# A minibinder against a Uma2 family endonuclease

The target is a Uma2 family endonuclease (restriction endonuclease fold) from Chitinophagaceae.

Target sequence: MRNAVNDKIYTVEEYIQYELKSDRRHEFINGQLFEMPGEKDINNQMAGLIYILLIQFLKSKGYQIYNHDVKVAIPDGRKFYYPDVFATKEEKSPDNQYIKYKPEIIVEVVSESTQVTDYVDKYIDYIKIASLRYYIIIEPETVLVTVYEKDETGNWFARKYTNINDAVKLEKLQTEFLVKDIYSA

Starting binder, 67 residues: MKKEEKLEKLKIFYLHNKDISDDDVDLDELDDILENGSIDEMLEFLDKYDDFIFKIMRNILKEIKKQ

All structures here are computer models, and the binding outcomes are predicted from them, not measured.

## Helix 1 and the target strand around A158

Does M1->S/D19->N do anything to binding at all? The binder's M1 only grazes target D121, and D19, in helix 1, has no lasting target contact.

Yes, it is predicted to strengthen it, and this variant becomes the reference, the design on which further mutations are made. S1 stays off the target, while N19 hydrogen bonds to the backbone of target A158. An amide can donate a hydrogen bond where a carboxylate cannot, which may explain the gain, though neither mutation is tested alone.

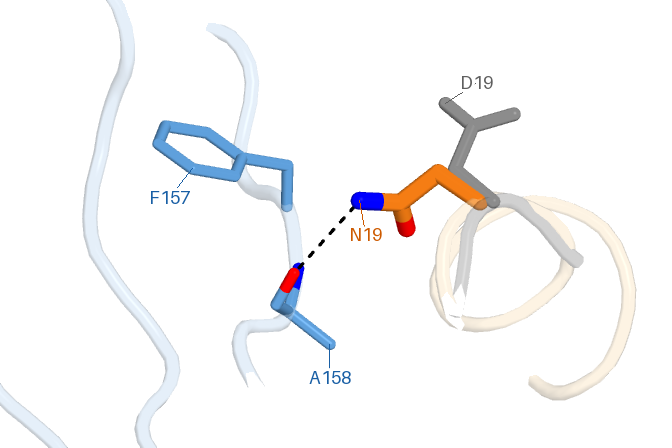
D19->N beside target F157 and A158, with the old side chain gray, the new one orange and target residues blue. These views use one predicted model apiece and draw its polar contacts as dashes; the text follows the consensus of the predictions, so the two can differ.

Is F13->I/N19->Y/I56->L deleterious to binding? F13 in helix 1 lies against target Y119 and V120, N19 bonds to target A158, and I56 in helix 4 rests on target Q115 and Y119.

Yes, severely so in the prediction. The variant has no reliable placement on the target, so its contacts cannot be read. Removing the amide at 19 while reshaping the hydrophobic face may be too much at once.

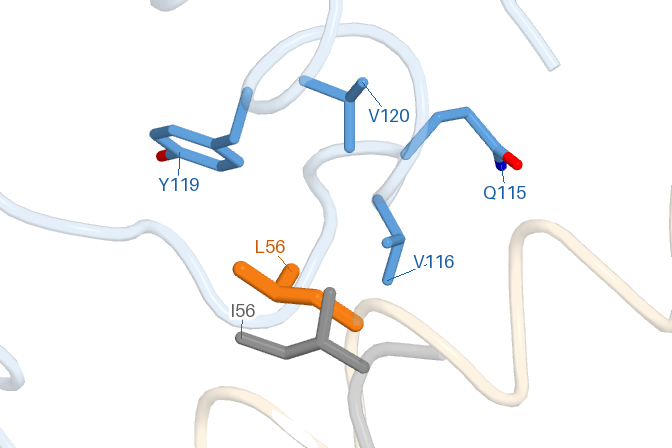
I56->L with target Q115, V116, Y119 and V120.

If we make F13->M/I20->V/F52->D, do we lose affinity? F13 touches target Y119 and V120, and F52 in helix 4 covers target Y119 and L144. I20 lies along target A158, R159 and K160, with a backbone hydrogen bond to K160.

Yes, predicted affinity falls sharply, and no dependable complex emerges. Aspartate at 52 is a plausible cause, since it swaps a ring for a short, charged group beside a leucine.

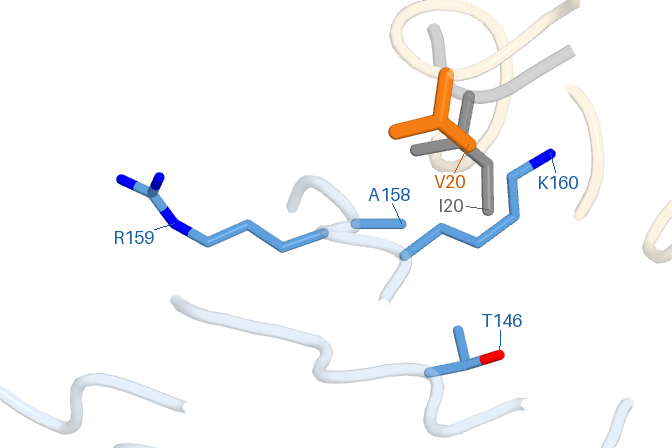
I20->V with target T146, A158, R159 and K160.

Does K9->I/N17->I/F52->D change binding? In helix 1, K9 forms a salt bridge with target D121 and touches V120 and I124, while N17 lies against target Y148 and hydrogen bonds to it. F52 covers target Y119 and L144.

Yes, it is predicted to weaken it greatly, again leaving the binding position uncertain. Isoleucine can make neither the salt bridge nor the side-chain hydrogen bond, and D52 recurs, so the blame cannot be divided.

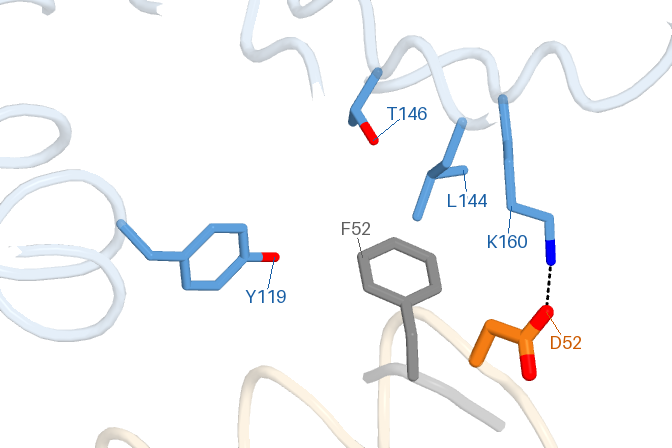
F52->D with target Y119, L144, T146 and K160.

Is I20->A/F52->L harmful to binding? I20 spans target A158 to K160, and F52 sits on target Y119 and L144.

Yes, the model finds it deleterious. A20 loses target R159 and the backbone bond to K160, and L52 keeps target Y119 but loses L144. The smaller side chains probably cover too little surface, even though binder H16 gains contact with target W156 and a backbone bond to A158.

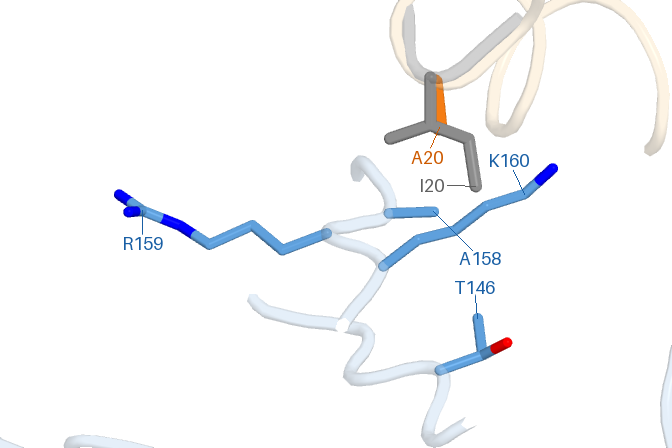
I20->A with target T146, A158, R159 and K160.

## The target helix around V120

If we make K9->I/F52->V/E63->R, does affinity drop? K9 pairs with target D121 and touches V120 and I124, F52 covers target Y119 and L144, and E63 in helix 4 only brushes target V116.

No, predicted affinity is about the same, and the reference stays. The binder shifts, putting I9 on target Y123 and I124 and V52 on target T142 and L144, while binder H16 loses its hydrogen bond to target Y123. R63 rests on target V116 and takes over the salt bridge to D121, which may offset the loss of the lysine.

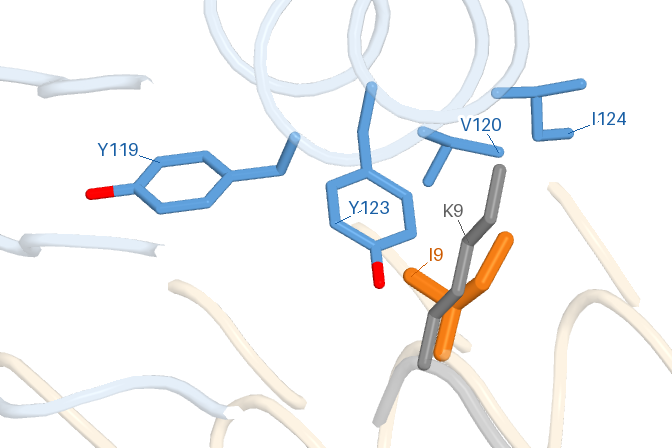
K9->I with target Y119, V120, Y123 and I124, the old binder overlaid on the new pose.

Does I12->V/F13->I/N59->P have any effect on binding? I12 in helix 1 touches target I124, F13 touches target Y119 and V120, and N59 in helix 4 lightly meets target Q115 and V116.

Yes, modelled binding weakens. V12 and P59 have no lasting target contact, while I13 lies on target V120 and Y123. Valine seems too short to reach target I124, and proline, lacking a backbone NH, may disturb helix 4.

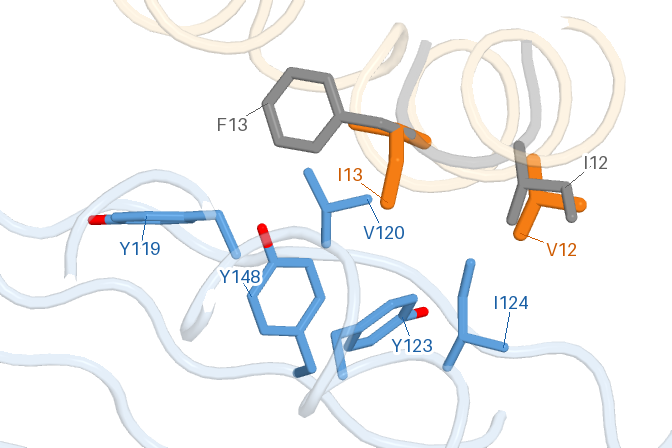
F13->I/I12->V with target Y119, V120, Y123, I124 and Y148.

Is L10->M/N59->K deleterious to binding? L10 in helix 1 is not in steady contact with the target, and N59 just grazes target Q115 and V116.

No, it is predicted to be advantageous, and this variant is the new reference. K59 forms a salt bridge with target E112, hydrogen bonds to Q115 and lies across V116, although binder K9 and I60 slip off target V120. Lysine's long stem and charged tip suit this mixed surface. With M10 still off the target, K59 is the likelier contributor, though it is not isolated.

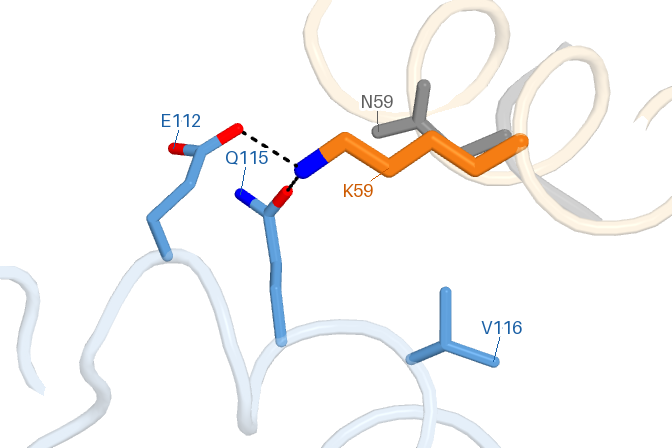
N59->K with target E112, Q115 and V116.

## Around target Y148 and D121

If we make N17->W/I56->L, do we lose affinity? N17 hydrogen bonds to target Y148, and I56 rests on target Q115 and Y119.

Yes, computed affinity falls a long way. W17 touches target Y148 without the hydrogen bond, and L56 moves to target V116 and V120. Binder F13 and F52 both leave target Y119, and I20 loses its backbone bond to target K160. The added bulk at 17 or the altered branching at 56 may unseat the neighboring residues.

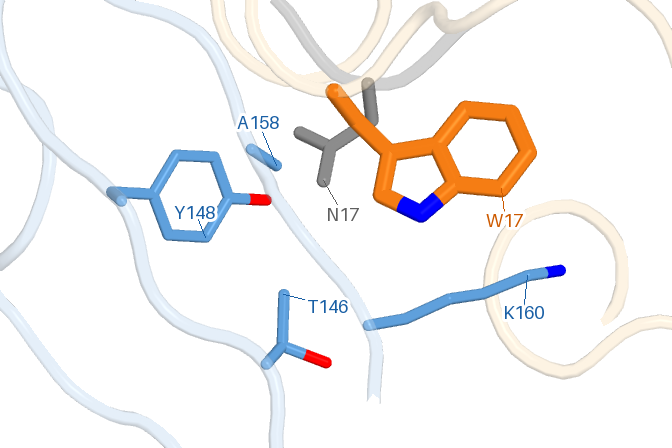
N17->W with target T146, Y148, A158 and K160.

Does N17->F/N19->I/I60->E do anything to binding? The two asparagines hydrogen bond to target Y148 and the A158 backbone, and I60 in helix 4 now rests on target V116.

Yes, it is predicted to weaken it drastically, with no trustworthy model of the complex. Both amides are gone and a charge replaces a hydrophobic contact, so any of these could be responsible.

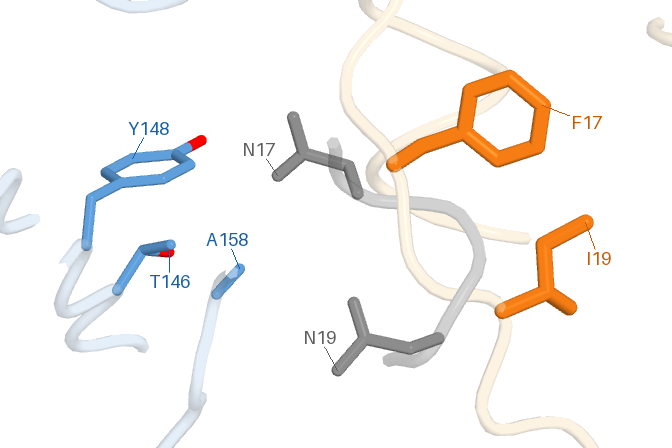
N17->F/N19->I with target T146, Y148 and A158, the variant overlaid on the earlier design's pose.

Is K6->E/K9->E/K59->R detrimental to binding? K6 in helix 1 skims target M1, K9 pairs with target D121 and touches I124, and K59 engages target E112, Q115 and V116.

Yes, it is predicted to be highly deleterious. E6 has no lasting contact, and E9 keeps target I124 but brings a negative charge close to D121. R59 retains only target V116, so keeping the positive charge does not preserve lysine's polar bonds here. Repulsion and lost salt bridges probably both matter.

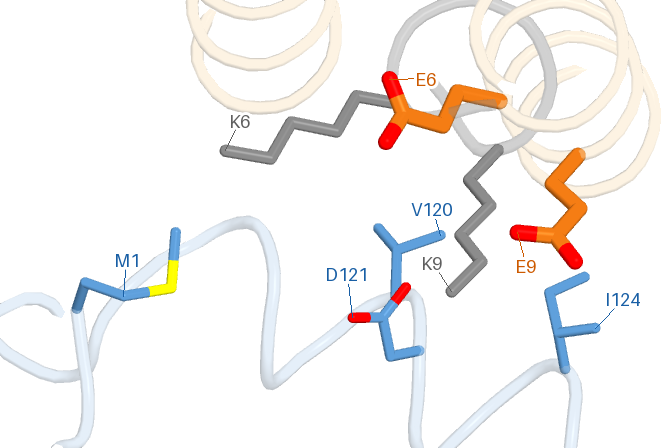
K9->E/K6->E with target M1, V120, D121 and I124.

## Helix 4 and its surroundings

If we make F13->V/F52->H/I60->V, do we give up affinity? F13 touches target Y119 and V120, F52 covers target Y119 and L144, and I60 meets target V116.

No, we gain predicted affinity, and the variant becomes the reference. H52 keeps target Y119 and L144 and adds hydrogen bonds to Y119 and E139. V13 sits on target V120 and Y123, and V60 stays on target V116. Binder K6 now pairs with target D121, and H16 gains target W156 and a backbone bond to A158, while I20, D22 and D51 lose their polar links to target K160. Histidine may suit this partly polar site by combining a flat ring with hydrogen bonding, though the valines could contribute too.

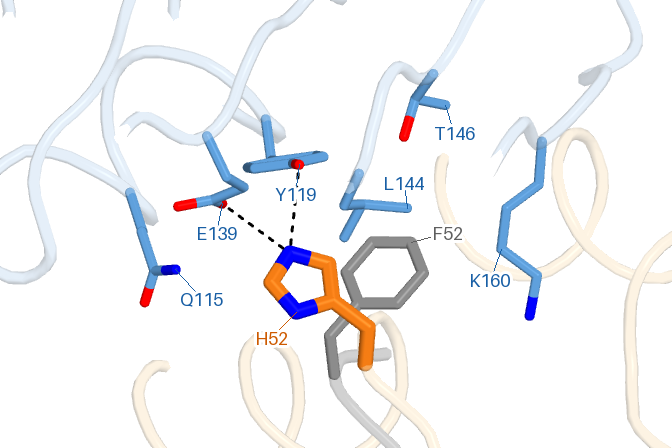
F52->H with target Q115, Y119, E139, L144, T146 and K160.

Does E29->K/E63->Q affect binding at all? E29 in helix 2 has no regular target contact, and E63 only brushes target V116.

Not really, it is predicted to be neutral, and neither mutation is kept. K29 stays off the target and Q63 still just grazes target V116, so these charge changes seem to have little to act on.

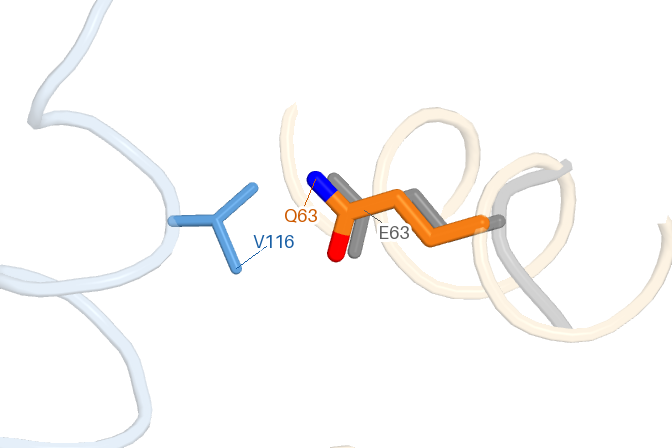
E63->Q beside target V116.

Is S21->I/F54->L/E63->Q deleterious to binding? Neither S21, in the loop after helix 1, nor F54, in helix 4, steadily touches the target, and E63 skims target V116.

No, the prediction finds it advantageous, and it replaces the reference. Q63 now settles on target V116, and binder I20 and D22 regain their backbone bond and salt bridge to target K160. I21 and L54 remain off the target. Since E63->Q brings no gain in the previous variant, they may help indirectly by adjusting the binder's shape, but the contacts do not settle this.

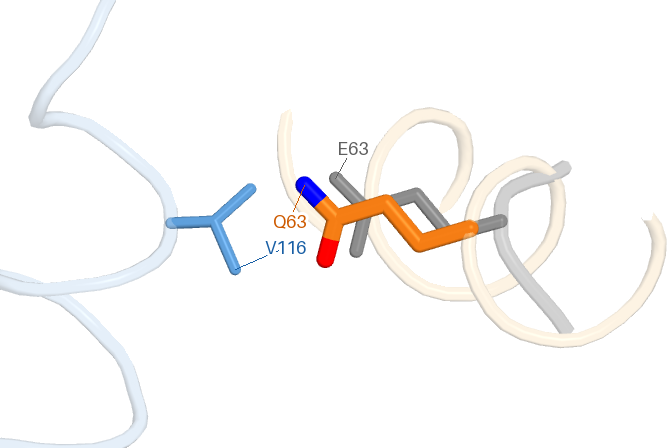
E63->Q with target V116.

If we make K9->L/I56->F, do we lose affinity? K9 pairs with target D121 and touches I124, and I56 rests on target Y119.

Yes, predicted affinity falls steeply. L9 keeps target I124 but cannot form the salt bridge. F56 spreads over target Y119 and V120, and binder H52 loses its hydrogen bonds to target Y119 and E139. The larger ring may displace the histidine, adding to the cost of the missing lysine.

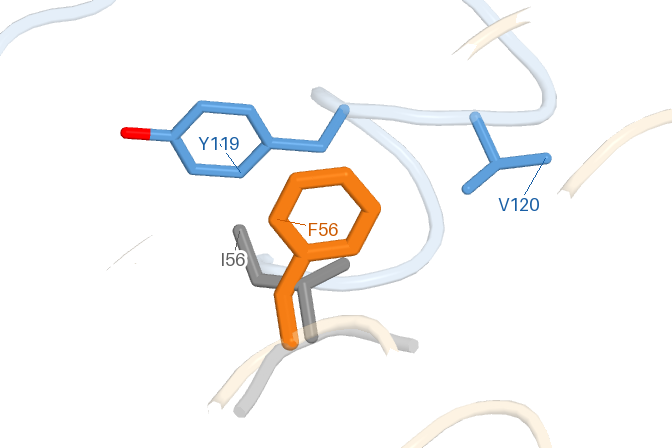
I56->F with target Y119 and V120.

## What the target wants from a binder

The best design carries M1->S/L10->M/F13->V/D19->N/S21->I/F52->H/F54->L/N59->K/I60->V/E63->Q. It is predicted to bind far better than the starting binder, through a confidently modelled interface.

Final binder: SKKEEKLEKMKIVYLHNKNIIDDDVDLDELDDILENGSIDEMLEFLDKYDDHILKIMRKVLKQIKKQ

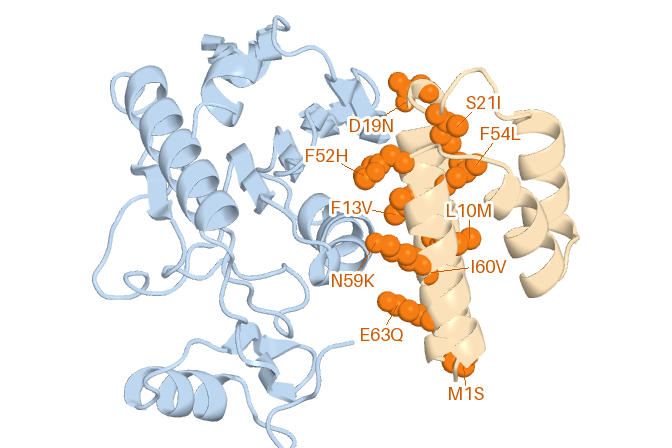
The final complex, with the target pale blue, the binder pale orange and side chains that differ from the start as orange spheres.

In binder helix 1, the predictions favor positive charges near target D121 (K6 and K9) and aliphatic side chains against target V120, Y123 and I124 (V13 and I12). They favor hydrogen-bonding residues next: H16 for target Y123, N17 for target Y148 and N19 for the A158 backbone. I20 then covers target A158 to K160, and D22 in the following loop pairs with K160.

In helix 4, they favor a polar ring, H52, among target Y119, E139 and L144, with I56 on Y119. K59 reaches target E112 and Q115, and the uncharged V60 and Q63 rest on target V116.

They disfavor acidic residues at binder positions 9, 52 and 60, hydrophobic replacements for N17 or N19, shorter side chains at 12 or 20, leucine or phenylalanine at 56, and proline or arginine at 59. Removing K9 is tolerated only in the variant where R63 takes over target D121. Every variant combines mutations, so these preferences are inferences from the pattern of predictions.